User: Which surface of the target does this antibody Fv cover?

Advisor: On this FeS cluster biogenesis domain-containing protein from Lactococcus, it covers a strand near the C-terminus, the tail beyond it and a neighbouring hydrophobic patch. Every structure and binding verdict here comes from computation, not experiment.

User: The target sequence is: MKITFDDKILAKVADFSDADLVLDFDNTIGENGRPVEGCSIGTNYRLIAINKGTVPESFDTVIDSNFAPLHFKKYGQMFLTKDMTLSEDSVRRVQLKESGEVIDSNVQILDYRQV

The starting Fv, numbered sequentially along each chain, is: VH: QVQLVQSGAEVKKPGSSVKVSCKASGGTLSDYVISWVRQAPGQGLEWMGWILIYFDVKNYAQKFQGRVIITADESSNTAYMELNSLKSEDTAVYYCAKLPDSFRYDDDDDDDDDDEIWGQGTMVTVSS VL: DIVLTQTPLSLPVSLGDQASISCRSSQSLLRSNGNNYLHWYLQKPGQSPKLLIYKASNRYSGVPDRFSGSGSGTDFTLKISRVEAEDLGVYFCSQNYGLQHFTFGAGTKLELK

A model of the two together, with the target as the first chain:
């Protein structure tokens, strides 16, 4: 299982070379007491930078990438495929795709490193 | 919507510690980054630190590093701030808050309002 | 730390006046995403601070349109077009440019002449 970052994504994450990366499945649709109203569009997966050596044990699986290993929960694997691409579209949204098919149309990139 | 309810006022002696609680209702605290901010009487606001419960990630203002401990209990939906080695200068109202966030690194996130929520404040008085 | 300098520290007004409050940052608050991470709060006596303006110019929900924010980089302004009694209190600017590490201006007290 591999995620390939395109050149625009590589430029965005270049500052994270001193971090551990987490790919987190944000299952907040309906779980926070809100109905599904389209508010979940493009927020199912989050790419998160945290300090090296601080990845919680619940992130027990690793996805390979052309930048760094991506830690994730085995639970989130059900929506992931063998070969994926993280890319920026023509309207500057970050998308997770497989063979041109969109898995997530609005992936967030978050920096939670401790200062 | 979500509300932050803090523990009651406290009177403490110098050299002791205080632990202020901040319970979320109407939502899940682990979805938020919770900051602690204090205000001495007649003075401005001082940010003390924040916690993100989901990743157990914390950051402290340099002034409070080594004296403040910010924790949370996900099962009780409650965050805590403990301030040690109290001095009279620590007399203040202590707030927990969800403040506007700056964690997004991707381009052109929407200009949607971030929710902004303050607890009611907890007066901590340090006197001999 | 990023230092925020507010001027004036006290602003006496009459009801119906225009008011203008300045906040200057020791470094740019503008990120590559086009946002300025500068916010404005009002604190009334005995109350917690309340957000008025976020990201320099966006009015928070429920804030009257007589409040406006402007500026970019290091220089920011809050304007009140017609001061009402409910607008009296202390105004703070705040920034969180670096990883949610907040600093606050010293405050501007808006008070009756």
């Amino acid at each position: 299982m591999k995620i390939t970052f395109d050149d625009k994504i590589l430029a965005k994450v270049a500052d994270f070379s001193d971090a551990d990366l987490v790919l987190d499945f944000d299952n907040t649709i309906g779980e926070n007491g809100r109905p599904v109203e389209g508010c979940s569009i493009g927020t199912n997966y989050r790419l998160i930078a945290i300090n090296k050596g601080t990845v919680p044990e619940s992130f027990d699986t690793v996805i390979d990438s052309n930048f760094a290993p991506l830690h994730f929960k085995k639970y989130g694997q059900m929506f992931l495929t063998k070969d994926m691409t993280l890319s920026e579209d023509s309207v500057r949204r970050v998308q997770l795709k497989e063979s041109g098919e969109v898995i997530d149309s609005n992936v967030q990139i978050l920096d939670y490193r401790q200062v | 919507q979500v509300q932050l309810v803090q523990s009651g006022a406290e009177v403490k002696k110098p050299g002791s510690s205080v632990k202020v609680s901040c319970k979320a209702s109407g939502g899940t605290l682990s979805d938020y980054v919770i900051s602690w901010v204090r205000q001495a009487p007649g003075q401005g606001l001082e940010w003390m630190g924040w916690i993100l419960i989901y990743f157990d990630v914390k950051n402290y203002a340099q002034k409070f590093q080594g004296r403040v401990i910010i924790t949370a209990d996900e099962s009780s939906n409650t965050a805590y701030m403990e301030l040690n080695s109290l001095k009279s200068e620590d007399t203040a109202v202590y707030y927990c808050a969800k403040l506007p966030d700056s964690f997004r690194y991707d381009d052109d996130d929407d200009d949607d309002d971030d929710d902004e929520i303050w607890g009611q404040g907890t007066m901590v008085t340090v006197s001999s | 730390d990023i230092v925020l300098t507010q001027t004036p520290l006290s602003l006496p007004v009459s009801l119906g006046d225009q008011a203008s409050i300045s906040c200057r940052s020791s470094q740019s608050l503008l990120r590559s995403n086009g946002n300025n991470y500068l916010h404005w709060y009002l604190q009334k006596p005995g109350q917690s601070p309340k957000l008025l303006i976020y990201k320099a110019s966006n009015r928070y929900s429920g804030v009257p349109d007589r409040f406006s924010g402007s500026g970019s980089g290091t220089d920011f302004t809050l304007k009140i077009s017609r001061v009402e009694a409910e607008d009296l209190g202390v105004y703070f600017c705040s920034q969180n440019y670096g990883l949610q590490h907040f600093t606050f201006g010293a405050g501007t007290k808006l008070e009756l002449k």

Heavy-chain Tyr54 hydrogen-bonds to target Asp24 and Lys73, and heavy-chain Asp106 to the target's Ile109 backbone. Do Tyr54Glu and Asp106Tyr help or hurt?

Advisor: They hurt, by prediction. No reliable pose emerges, so contacts cannot explain why. The starting design remains the incumbent.

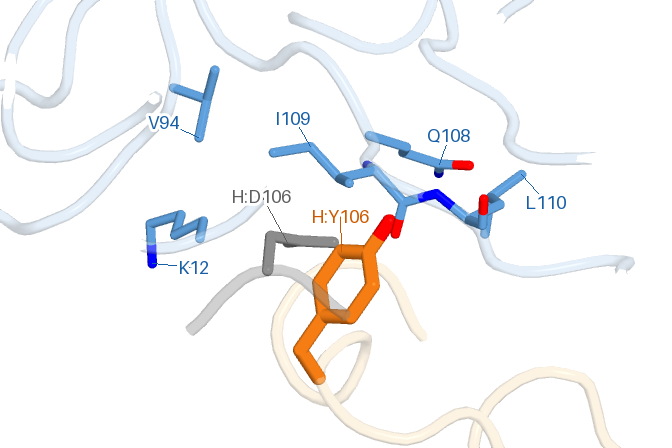
Heavy-chain Asp106Tyr overlaid on the earlier pose near target Gln108 and Ile109, with the old side chain gray, the new orange and target residues blue. In every panel, a dashed line is a polar contact in that particular model; the text follows the consensus of the predictions, so the two can differ.

User: Are heavy-chain Asp106Asn and light-chain Gly98His, Leu99Pro and Phe102Tyr likely to reinforce the interaction? Besides Asp106, only Leu99 makes steady contact, against target Asp111 and Val115.

Advisor: Yes, likely greatly reinforced, and all four carry forward. Asn106 bonds to the backbone of target Val107 and Ile109, while Pro99 keeps only the Asp111 contact. An amide can both donate and accept hydrogen bonds, which may suit an exposed strand, though no swap is tested alone.

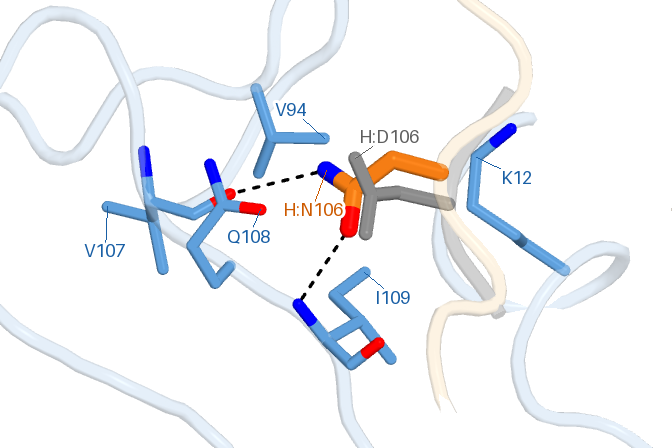
Heavy-chain Asp106Asn beside target Val107, Gln108 and Ile109.

User: Do heavy-chain Asp114Ala and light-chain His101Thr damage the interface? Asp114 has no steady partner, and His101 rests on target Val115.

Advisor: No, they likely benefit binding, and both are kept. Neither new residue holds a steady contact, so the contacts leave the gain unexplained.

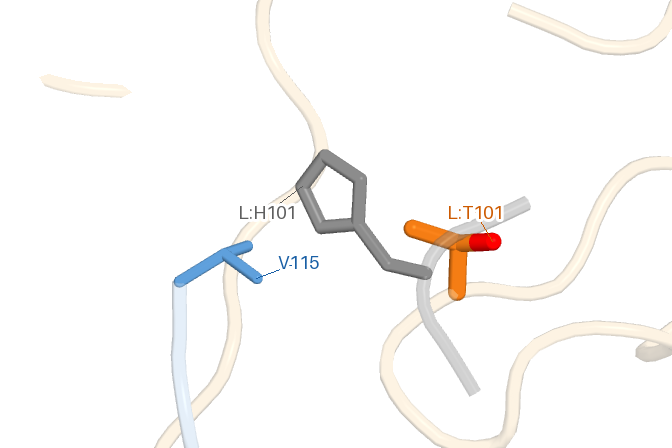
Light-chain His101Thr near target Val115.

User: Heavy-chain Tyr105 lies against target Phe16, Ile109 and Asp111, hydrogen-bonding to the last two. Do heavy-chain Tyr105Phe and Asp115Leu, the latter at a noncontacting position, make a weaker binder?

Advisor: Yes, a much weaker one in the model, with no dependable pose. Phenylalanine lacks the hydroxyl for bonding to target Asp111, but the leucine could equally be responsible. The incumbent stays.

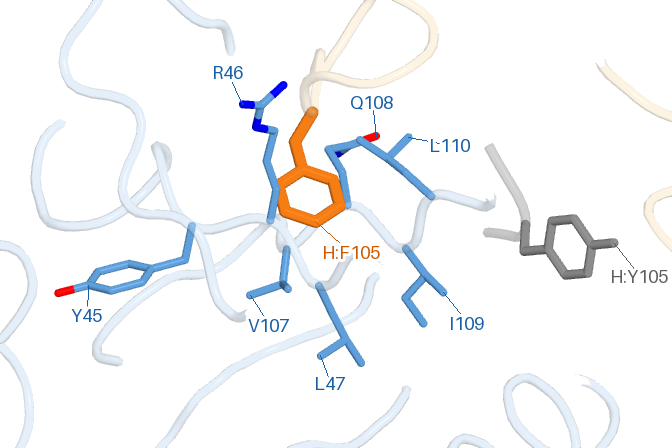
Heavy-chain Tyr105Phe overlaid on the earlier pose near target Gln108, Ile109 and Leu110.

User: With heavy-chain Tyr32Asn, Asn59Val, Arg104Tyr and Asp113His, is binding tightened or loosened? Asn59 bonds to the backbone of target Arg113 and Val115, and Arg104 to target Gln108; the others lack steady contacts.

Advisor: Sharply loosened, as modelled, so the variant is dropped. Val59 and Tyr104 keep their packing but lose those hydrogen bonds, a plausible cost. His113 only grazes target Gln108.

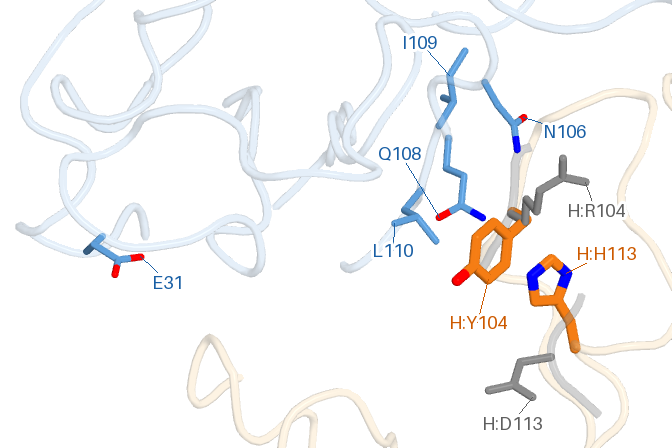
Heavy-chain Arg104Tyr and Asp113His near target Gln108 and Leu110.

User: Heavy-chain Tyr54 now bonds only to target Lys73, and heavy-chain Tyr105 still lies against target Phe16, Ile109 and Asp111. Do Tyr54Glu and Tyr105Thr help or hurt?

Advisor: They are predicted to help, giving a new incumbent. Glu54 forms a salt bridge with target Arg46, despite sitting near the like-charged Asp24. Thr105 gives up the ring's packing, but keeps the backbone pairing with target Ile109 and adds another bond to that backbone. Either gain could matter, and Glu54's earlier setback may reflect its partner swap.

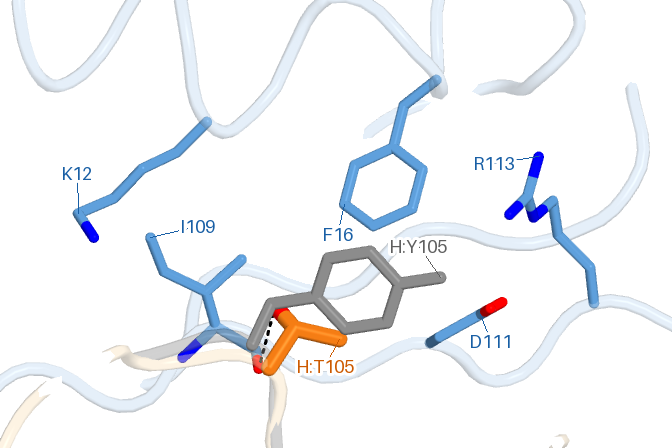
Heavy-chain Tyr105Thr near target Phe16, Ile109 and Asp111.

User: Are heavy-chain Glu54Asp, Arg104Ile, Thr105Met and Asp108Glu likely to reinforce the interaction? In order, the current residues engage target Arg46, Asn106 and Leu110, Ile109, and Arg92 and Arg93.

Advisor: No, likely undermined; none is kept. Asp54 and Glu108 lose steady contact, the aspartate perhaps being too short to reach target Arg46. Ile104 and Met105 offer packing in place of side-chain hydrogen bonds, apparently without making up the loss.

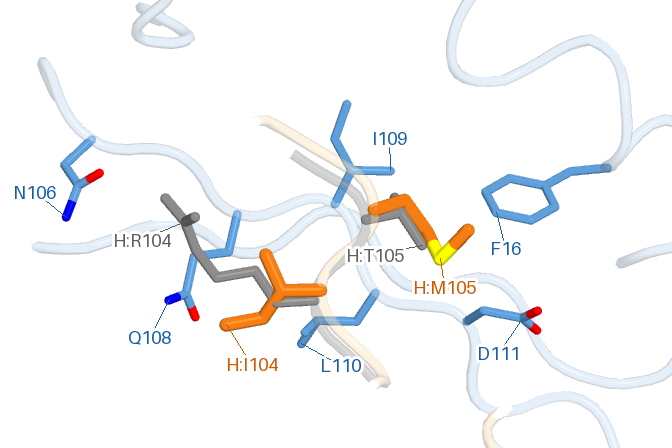
Heavy-chain Arg104Ile and Thr105Met along target Gln108 to Asp111.

User: Do heavy-chain Glu54Ile, Phe103Arg and Thr105Val, plus light-chain Gln100Leu, damage the interface? Glu54 and Thr105 bond as before, Phe103 pairs backbones with target Asp111 and leans on Tyr112, and Gln100 bonds to target Asp111 and Arg113.

Advisor: Yes, binding likely suffers badly, and the incumbent stands. No trustworthy pose results. Three polar side chains and an aromatic ring go at once, so blame cannot be assigned.

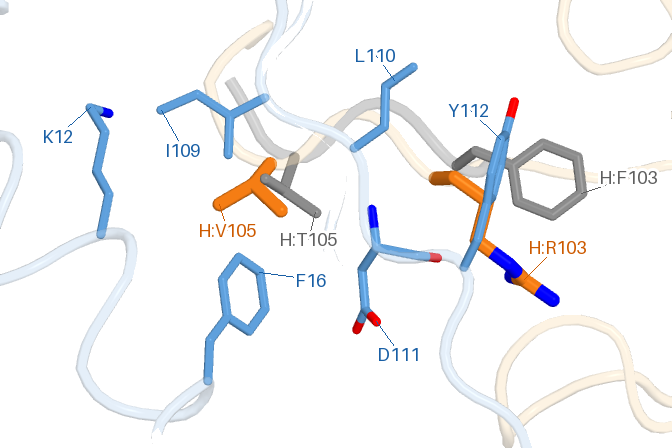
Heavy-chain Phe103Arg and Thr105Val near target Ile109, Asp111 and Tyr112.

User: Do heavy-chain Thr105Tyr and Glu116Asp make a weaker binder? Thr105 holds the target's Ile109 backbone, while Glu116 has no steady contact.

Advisor: Yes, a weaker binder is predicted, and both are discarded. Tyr105 regains its packing on target Phe16, Ile109 and Asp111 but loses threonine's extra backbone bond. That bond may outweigh the ring's bulk, although Glu116Asp clouds the comparison.

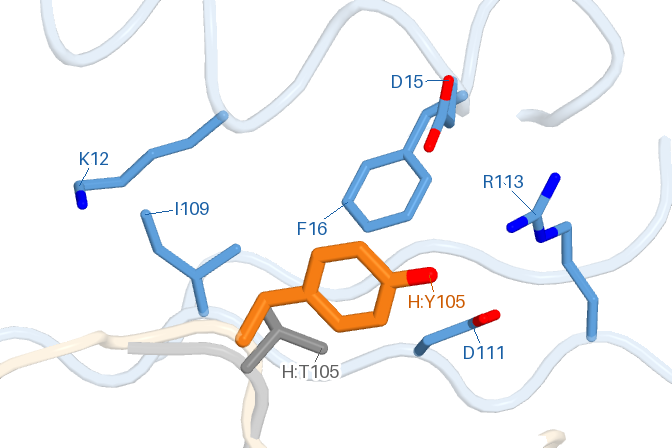
Heavy-chain Thr105Tyr beside target Phe16, Ile109 and Asp111.

User: With heavy-chain Leu52Gln, Phe55Thr, Val57Tyr and Asn59Lys, is binding tightened or loosened? Leu52 and Phe55 touch target Tyr112, Phe55 also meets target Ile48, Pro56 and Phe59, and Val57 and Asn59 contact the target's tail.

Advisor: Greatly loosened, by the look of the prediction, so the incumbent stays. The antibody adopts another pose, with Tyr57 against target Phe25, Tyr75 and Phe79. Losing the hydrophobic anchor and tail bonds together probably dislodges it.

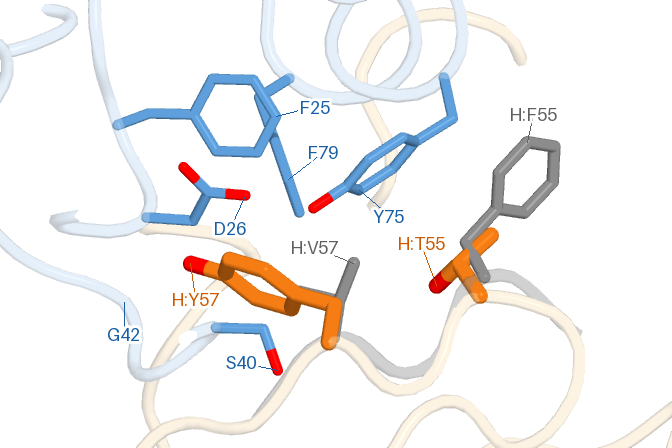
Heavy-chain Val57Tyr and Phe55Thr near target Phe25, Tyr75 and Phe79, with the old binder overlaid on the new pose.

User: Do heavy-chain Leu52Ile, Val57Thr and Asn106Tyr, with light-chain Gln100Lys, help or hurt? In order, the current residues contact target Tyr112, Gln114, Val107 through Ile109, and Asp111, Arg113 and Val115.

Advisor: They hurt considerably in the model and are dropped. Lys100 gains a salt bridge to target Asp111, but Tyr106 loses the strand bonds and merely brushes target Lys12. The pose shifts, and heavy-chain Asn59 releases the tail. Both variants with Tyr106 lose ground, suggesting the ring fits poorly there.

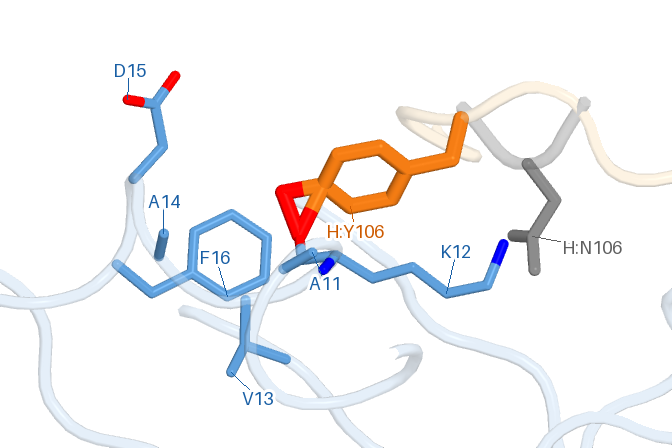
Heavy-chain Asn106Tyr near target Lys12 and Phe16, with the old binder overlaid on the new pose.

User: Are heavy-chain Lys58Ser, Asn59Glu and Asp107Gln, plus light-chain Pro99Asn, likely to reinforce the interaction? Lys58 and Asn59 bond to the target's tail, Asp107 forms salt bridges with target Lys12 and Arg92, and Pro99 touches target Asp111.

Advisor: No, likely undermined, leaving the incumbent in place. The pose shifts, Glu59 loses the tail, and neutral Gln107 trades both salt bridges for a hydrogen bond to target Arg92. Either loss could contribute. Ser58 keeps its backbone bond.

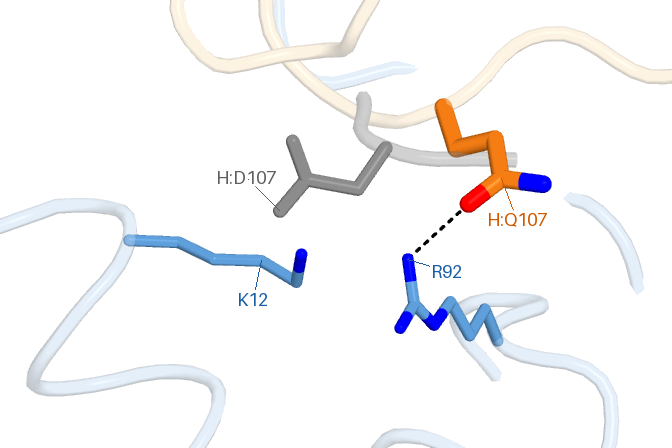
Heavy-chain Asp107Gln near target Lys12 and Arg92.

User: Do heavy-chain Lys58Arg, Asn59Asp, Arg104Leu and Asn106Glu damage the interface? The first two positions hold the target's tail, and the others its strand region from Asn106 to Leu110.

Advisor: Yes, binding likely suffers severely, with no credible pose, so nothing carries forward. Carboxylates cannot donate hydrogen bonds to backbone carbonyls as the two asparagines can, which is one possible cause.

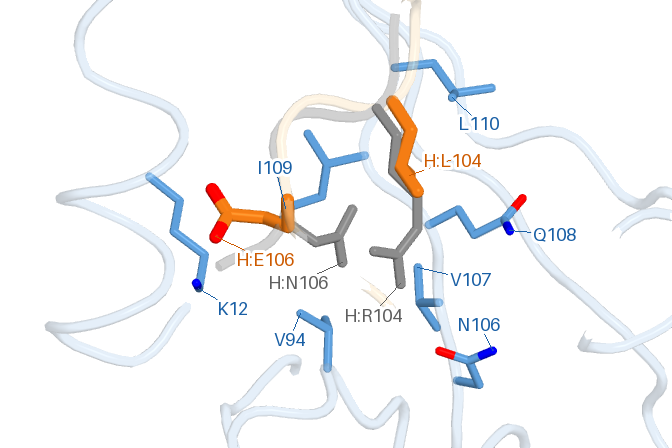
Heavy-chain Arg104Leu and Asn106Glu along target Asn106 to Leu110.

User: Do heavy-chain Lys58Tyr and Arg104Tyr make a weaker binder? Lys58 bonds through its backbone to target Gln114, while Arg104 bonds to target Asn106 and rests on Leu110.

Advisor: Yes, far weaker by prediction, and the incumbent holds. Tyr58 keeps the backbone bond, while Tyr104 lies against target Gln108 and Leu110 without hydrogen bonding, and the pose shifts. Removing two positive charges from this acidic binder might also matter.

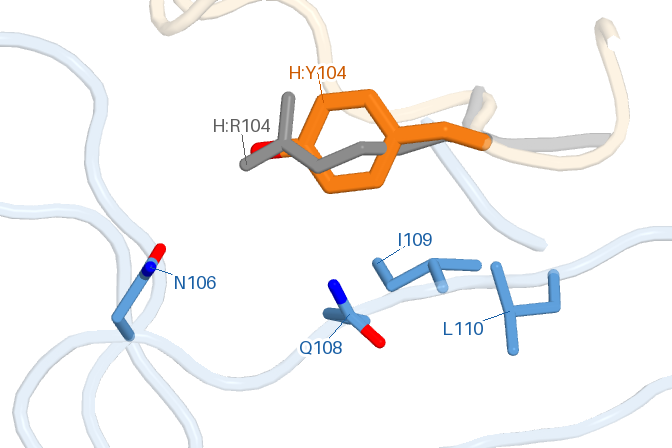
Heavy-chain Arg104Tyr near target Asn106, Gln108 and Leu110.

User: Which design comes out best?

Advisor: The one with heavy-chain Tyr54Glu, Tyr105Thr, Asp106Asn and Asp114Ala, and light-chain Gly98His, Leu99Pro, His101Thr and Phe102Tyr. It has a confident modelled interface and is predicted to bind far better than the start.

Its sequence is: VH: QVQLVQSGAEVKKPGSSVKVSCKASGGTLSDYVISWVRQAPGQGLEWMGWILIEFDVKNYAQKFQGRVIITADESSNTAYMELNSLKSEDTAVYYCAKLPDSFRTNDDDDDDDADEIWGQGTMVTVSS VL: DIVLTQTPLSLPVSLGDQASISCRSSQSLLRSNGNNYLHWYLQKPGQSPKLLIYKASNRYSGVPDRFSGSGSGTDFTLKISRVEAEDLGVYFCSQNYHPQTYTFGAGTKLELK

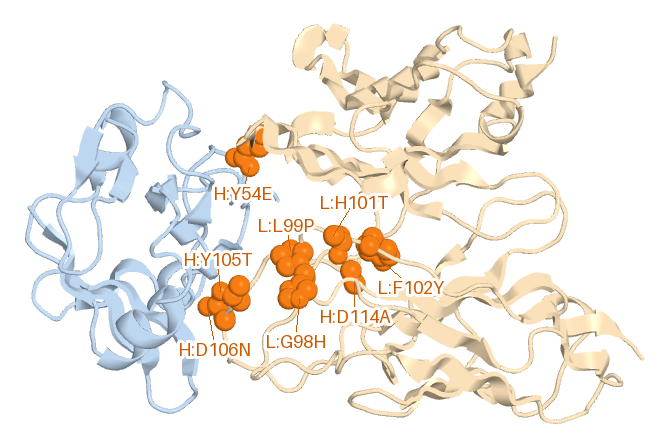
The whole final complex, target pale blue and binder pale orange, with side chains that differ from the start as orange spheres.

User: What does this target want from a binder?

Advisor: The predictions favor backbone pairing with target Ile109 and Asp111 through heavy-chain positions 105 and 103, supported by a small hydroxyl side chain at 105, an amide at 106 and arginine at 104. They favor hydrophobic heavy-chain Leu52, Phe55 and Phe103 around target Tyr112, and amides at heavy-chain 59 and light-chain 100 to hold the tail. Acidic heavy-chain Glu54 suits target Arg46, as heavy-chain Asp107 suits target Lys12 and Arg92.

Since swaps always come in groups, these preferences are inferences. The predictions argue against tyrosine at heavy-chain 104 or 106, stripping the hydrophobic anchor, and trading hydrogen bonds for extra bulk.